Interviewer: A tryptophan sits amid leucines and charged residues on a helical face of our target, a sigma-70 family RNA polymerase sigma factor from Eubacteriales.

The target sequence: MRKEILEEYIDACELVKETEEDIKYLKKKKRVLETGEGPGNKYSNADNYMKATGREDVLEKDWQLHLEEKLLEERKKNAERVKLQAEEFLNTVPARMQRIIRFKVFQRLTWEAVAVKMGRGATGESVKKEYFRFLNEN

The starting minibinder, 66 residues long: MSKFEQFKRILREQLGEFSPEQLLGAAFFLLRNRGSFNPEEKEEIKRLAKESPDELRAKVSAIISQ

Here is the predicted structure of the unmutated complex.
């Protein structure tokens, strides 16, 4: 459905963000394992710490990180693909609503910021109502 | 498809190009995520990475195919 492509795009973007956070977390954990700077480190250099805490744990984190990075690449490509489909949908939408959708969904503006862009006395509440009314009717 | 199944798909696509160290890491990751990882198995995998990487590659392939 056409309106569903907007939600699909939002979800695709959130999935990319979630994957980026997973990668950030894994990089932090890997650094702790490699350097021995985490809680309970008893050793004076990284090589001795690695042997004591298991080089295998670092290798395992490396693979998990590699897999997450590959998944991120795929999810970014999917988000781009869905965006193109959303653009095709928007080309069928009346100009005023297309502008509202682009400001809200693609630029991630607040409803108040969208209203500023639309002018003519629009309020955040009024543009929000227009948006959901349009989606419910189509 | 679960994230772990997607990870297995990605590993399968790259399996033939893994170095012995990469095979070692992949084996540790896969076995720990299955909950079937003990000290004897860990040492055997480390031995294979040094002495028989092609055998380790076959083991990793079998795990991925499950």
């Amino acid at each position: 459905m056409r309106k569903e492509i907007l939600e699909e795009y939002i979800d695709a973007c959130e999935l990319v963000k979630e994957t980026e956070e997973d990668i950030k977390y894994l990089k932090k954990k890997k650094r702790v394992l490699e350097t021995g700077e985490g809680p309970g480190n008893k050793y004076s250099n990284a090589d001795n710490y690695m042997k004591a805490t298991g080089r295998e744990d670092v290798l395992e984190k490396d693979w998990q990180l590699h897999l997450e990075e590959k998944l991120l690449e795929e999810r970014k490509k999917n988000a781009e693909r869905v965006k193109l489909q959303a653009e095709e949908f928007l080309n069928t939408v009346p100009a005023r609503m297309q502008r509202i959708i682009r400001f809200k969904v693609f630029q991630r503006l607040t409803w108040e910021a969208v209203a500023v862009k639309m002018g003519r006395g629009a309020t955040g509440e009024s543009v929000k109502k227009e948006y959901f009314r349009f989606l419910n009717e189509n | 498809m679960s994230k772990f199944e997607q990870f297995k798909r990605i590993l399968r696509e790259q399996l033939g190009e893994f170095s012995p160290e990469q095979l070692l890491g992949a084996a540790f990751f896969l076995l720990r995520n299955r909950g079937s990882f003990n000290p004897e198995e860990k040492e055997e995998i480390k031995r294979l990475a040094k002495e028989s990487p092609d055998e380790l590659r076959a083991k990793v392939s079998a795990i991925i195919s499950q």

How do they meet?

Designer: The binder's first two helices and the intervening loop cover target Trp63 and Leu67, while its second and third helices face an acidic patch of Glu56, Asp57 and Glu60. All structures and outcomes here come from calculation, with nothing measured in a laboratory.

Interviewer: What does the binder edit F18L do?

Designer: Computed binding is essentially unchanged, so the starting design remains the incumbent, our best so far. Leucine rests against target Trp63 as phenylalanine does, suggesting this loop position needs no aromatic ring.

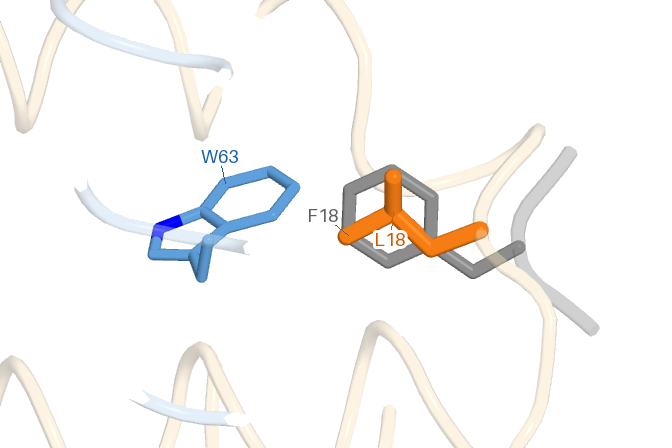
F18L beside target Trp63, with the old side chain gray, the new one orange and target residues blue. Here and below, any dashes link polar atoms that lie close in one sampled model; the text follows the consensus of the predictions, so the two can differ.

Interviewer: And K3M+F29L+K42G?

Designer: That variant comes out behind in the prediction. It cannot be placed reliably on the target, so its contacts are unknown. It gives up binder Lys3's salt bridges to target Asp22 and Glu68, the ring over Leu67 and a lysine beside Glu56, but no single edit can be blamed.

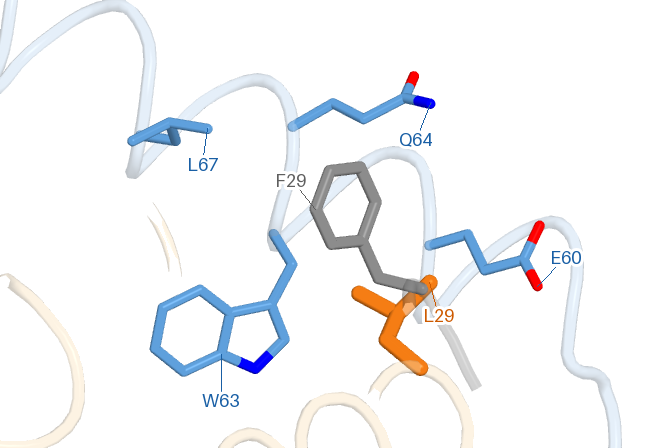
F29L with target Glu60, Trp63, Gln64 and Leu67.

Interviewer: What about Q14E+K46R?

Designer: The prediction is level, and the incumbent stays. Binder Glu14 keeps the hydrogen bond to target His66 and adds a salt bridge to Lys70, while binder Arg46 preserves the bridge to Glu56. Packing lost elsewhere, against target Glu56, Leu59 and Glu60, may offset the gain.

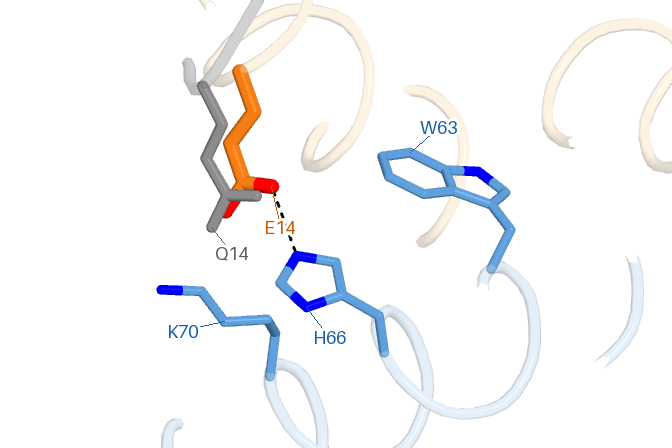
Q14E with target Trp63, His66 and Lys70.

Interviewer: How does L11Q+F37L+K42R fare?

Designer: It is expected to be a stronger binder and becomes the incumbent. Binder Gln11 retains leucine's packing against target Trp63 and Leu67 and adds a hydrogen bond to Trp63. Binder Arg42 gains a salt bridge to target Glu56, whereas loop position 37 has no lasting contact either way. Both new bonds plausibly help, though their contributions are not separated.

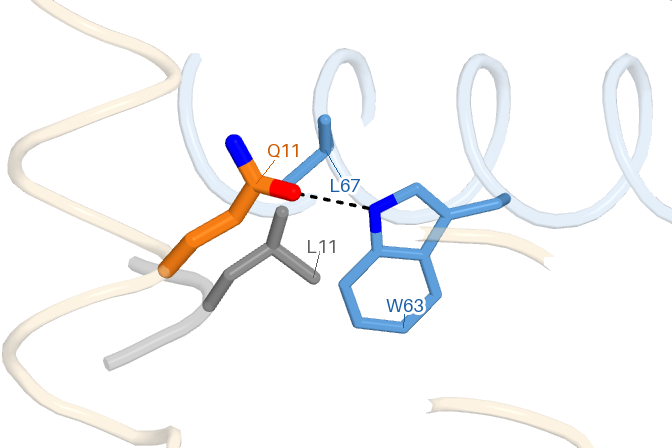
L11Q with target Trp63 and Leu67.

Interviewer: And Q14E+K46R on this background?

Designer: Computed binding goes up, and both edits are carried forward. Here binder Gln14 only grazes target His66 and Lys70, while glutamate hydrogen-bonds to the first and pairs with the second's charge. Binder Arg46 adds packing to its bridge with target Glu56. This time no packing is lost elsewhere, which may explain the difference.

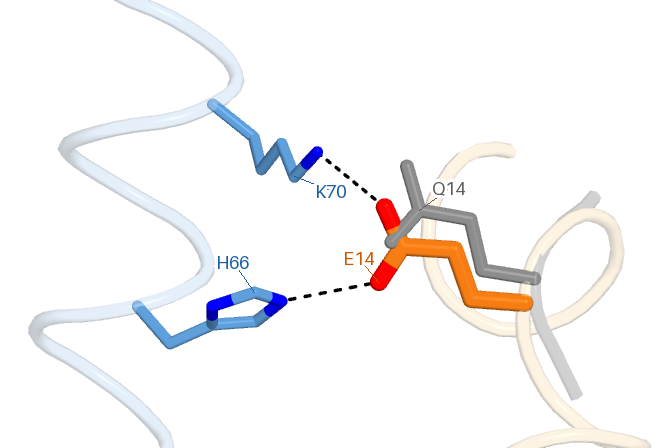
Q14E with target His66 and Lys70.

Interviewer: What happens with E21R?

Designer: The calculation has no real preference, so it is not adopted. Binder position 21 trades a salt bridge with target Arg55 for packing on Leu59, which binder Leu24 also picks up. The bridge appears replaceable.

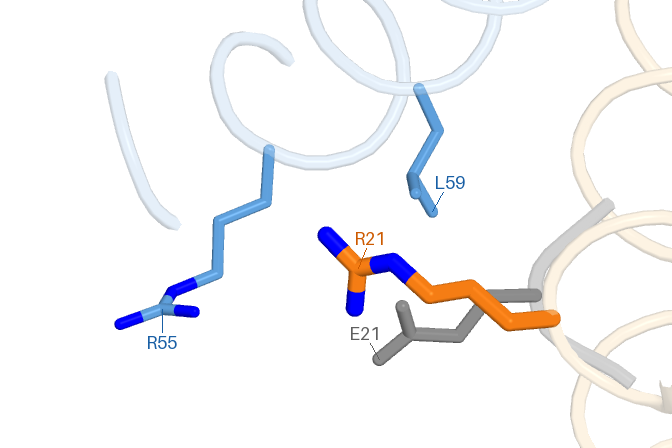
E21R with target Arg55 and Leu59.

Interviewer: And Q11W+F28D?

Designer: That pair is disfavored by the calculation. Binder Trp11 still touches target Trp63 but loses the hydrogen bond and the contact with Leu67. At binder position 28, a ring lying against target Glu56 and Glu60 becomes a negative charge near Glu56 and Asp57, where repulsion is likely. Either edit could be responsible.

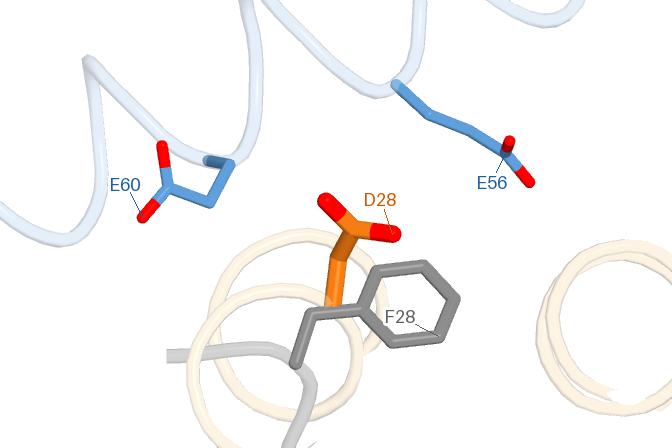
F28D with target Glu56 and Glu60.

Interviewer: What does Q11Y do alone?

Designer: Computed binding goes down. Tyrosine also keeps only the packing on target Trp63. Nearby, binder Phe7 leaves target Leu67 for Trp63, and binder Lys3 loses target Asp22 and Leu71. I infer that a bulky ring here shifts how the first helix sits.

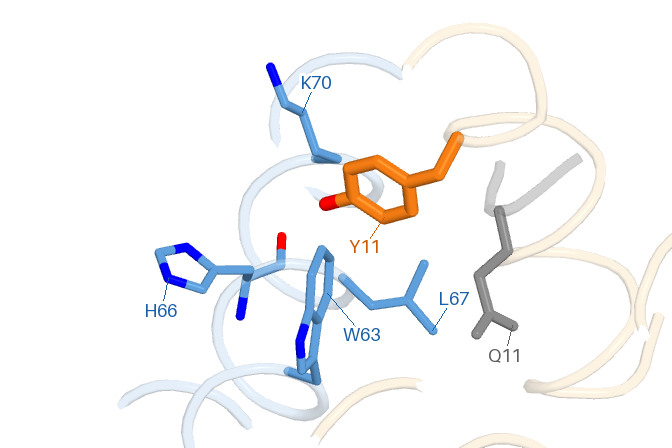
Q11Y with target Trp63, His66, Leu67 and Lys70.

Interviewer: How about F18M?

Designer: It comes out ahead in the prediction and becomes the incumbent. Methionine lies against target Trp63, like phenylalanine, and packing appears elsewhere: binder Glu14 on target His66, Glu21 on Leu59, and Leu24 on Glu56. Perhaps the flexible, unbranched chain lets its neighbors settle in a way that neither phenylalanine nor leucine allows.

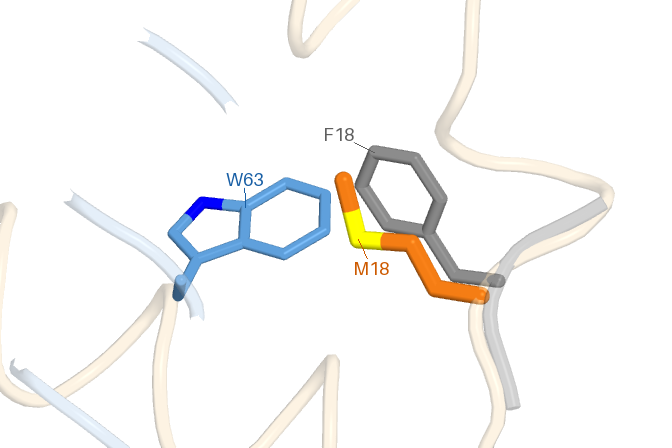
F18M with target Trp63.

Interviewer: And Q11V+F28Y?

Designer: This variant is expected to be a weaker binder. Binder Val11 packs against target Trp63 and Leu67 but has no polar group for the hydrogen bond. Binder Tyr28 keeps the ring's contacts and gains a hydrogen bond to target Glu56. The loss at position 11 is the likelier cause, though it is not isolated.

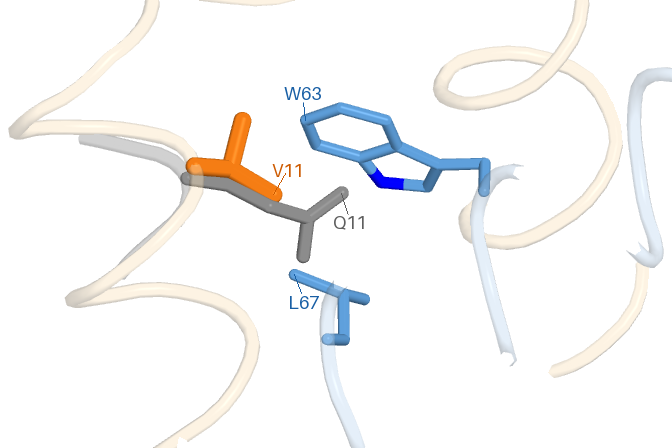
Q11V with target Trp63 and Leu67.

Interviewer: Where does F7R+R9H land?

Designer: Behind the incumbent in the prediction. Binder Arg7 keeps target Leu67 and forms a salt bridge to Glu68, but loses Leu71. Binder His9, shorter than arginine and mostly uncharged, gives up the bridge to target Glu74. Binder Arg42 also loses a bridge to target Asp57.

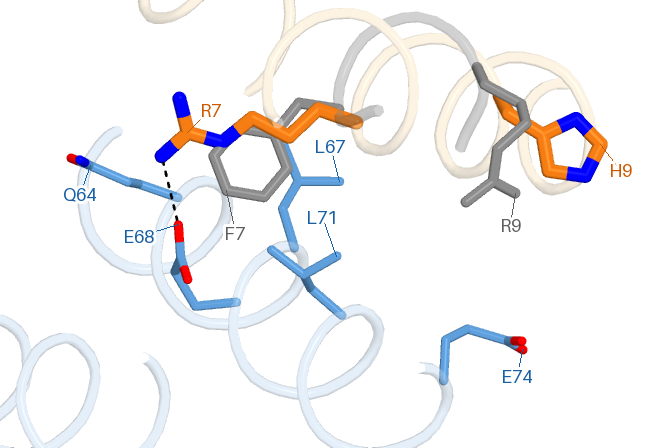
F7R+R9H with target Gln64, Leu67, Glu68, Leu71 and Glu74.

Interviewer: What about F7Q?

Designer: Computed binding holds steady, and phenylalanine stays. Glutamine loses target Leu71 too, but keeps Leu67 and hydrogen-bonds to Glu68, while binder Gln6 gains a hydrogen bond to target Arg75. That tolerance hints that the previous variant suffers from the charge at position 7 or the edit at 9.

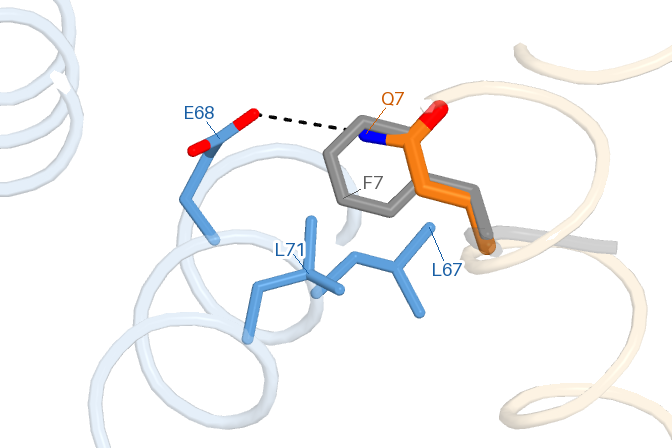
F7Q with target Leu67, Glu68 and Leu71.

Interviewer: And Q11L+E14N?

Designer: It is expected to be a much weaker binder. Binder Leu11 keeps only packing on target Trp63, without the hydrogen bond or Leu67. Binder Asn14, shorter than glutamate and neutral, holds neither target His66 nor Lys70. Removing two neighboring polar anchors together probably accounts for the size of the drop.

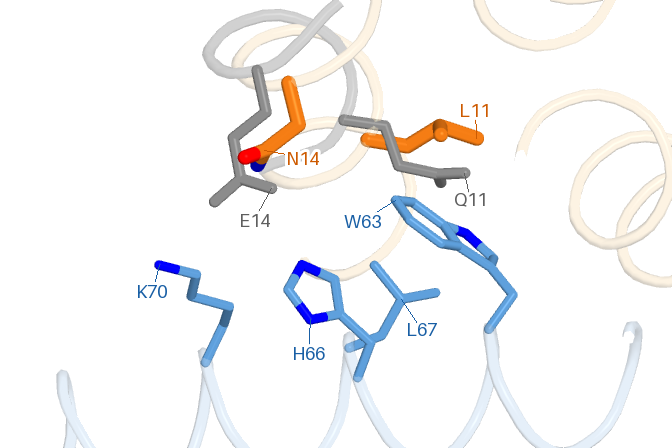
Q11L+E14N with target Trp63, His66, Leu67 and Lys70.

Interviewer: How does L24A+A26I+R46M compare?

Designer: The calculation disfavors it. Binder Ala24 hardly reaches target Leu59 and loses Glu56, while binder Ile26 touches Trp63 as alanine does. Binder Met46 packs on target Glu56 and Leu59 but cannot form a salt bridge. Lost bulk and lost charge are both plausible causes.

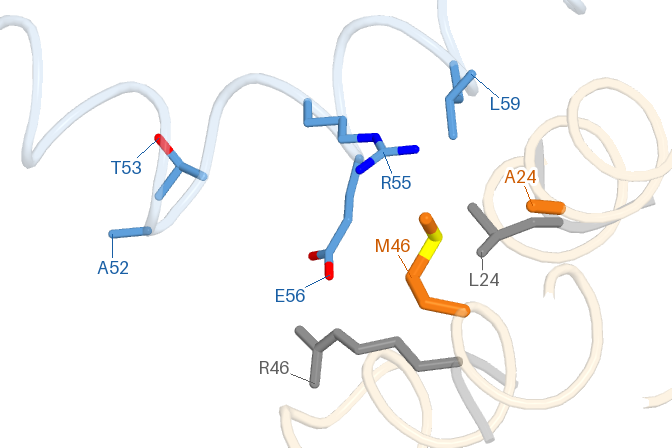
R46M and L24A with target Ala52, Thr53, Arg55, Glu56 and Leu59.

Interviewer: What does F7L+G25N do?

Designer: It roughly ties in the prediction, leaving the incumbent in place. Binder Leu7 still covers target Leu67 and Leu71, though not Glu68. Binder Asn25 packs on target Leu59 and Trp63, which glycine only brushes, but binder Glu21 and Leu24 lose their packing. The gains and losses may cancel.

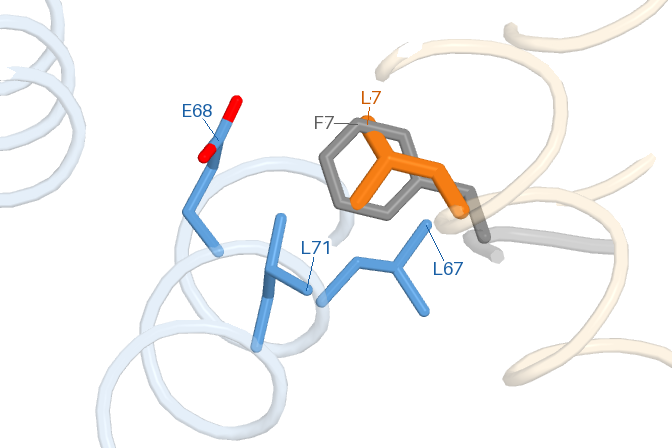
F7L with target Leu67, Glu68 and Leu71.

Interviewer: And Q22M+A26I+F29R?

Designer: Computed binding goes down sharply. Binder Met22 and Ile26 keep their predecessors' contact with target Trp63. Binder Phe29, however, spans target Trp63, Gln64 and Leu67, whereas arginine touches only Glu60 and Gln64. Uncovering that hydrophobic center is the likeliest cause, although crowding by the other edits cannot be excluded.

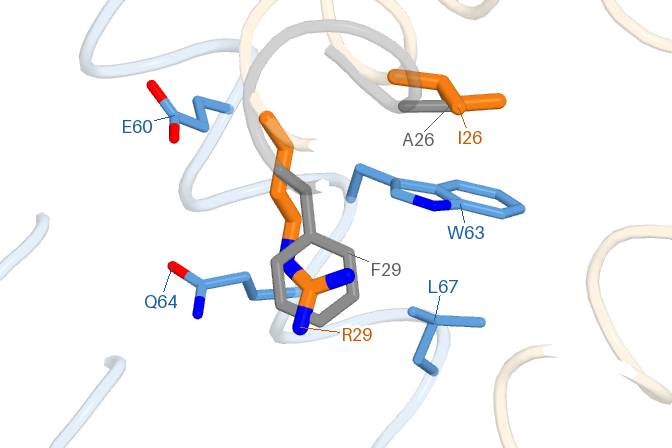
F29R and A26I with target Glu60, Trp63, Gln64 and Leu67.

Interviewer: Which design is best overall?

Designer: The one carrying L11Q+Q14E+F18M+F37L+K42R+K46R. It comes out far ahead of the start in the prediction, with a confidently modelled interface.

Its sequence: MSKFEQFKRIQREELGEMSPEQLLGAAFFLLRNRGSLNPEEREEIRRLAKESPDELRAKVSAIISQ

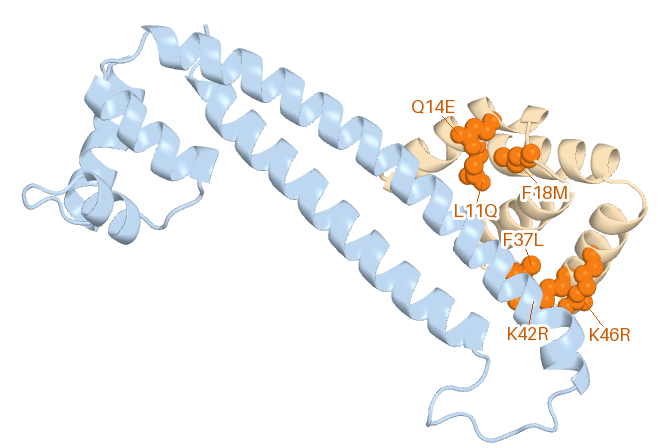
The final complex, with the target pale blue, the binder pale orange and side chains differing from the start as orange spheres.

Interviewer: So what does this target want from a binder?

Designer: The predictions favor close packing around target Trp63 and Leu67, with complementary charges on either side. At the center, they favor binder Gln11, which both packs and hydrogen-bonds, flexible Met18 and the ring of Phe29. Along the edges, they favor binder Glu14 facing target His66 and Lys70, and Arg32, Arg42 and Arg46 facing the acidic patch. Binder Lys3 and Arg9 supply further salt bridges, and Leu24 and Phe28 add packing. Binder position 21 tolerates arginine, and position 7 tolerates glutamine or leucine.

They disfavor aromatic bulk at binder position 11. With less certainty, since these edits come in groups, they also disfavor losing that position's hydrogen bond, a short neutral residue at 14, an acid at 28, replacing Phe29, and stripping positive charges that face the target's acids.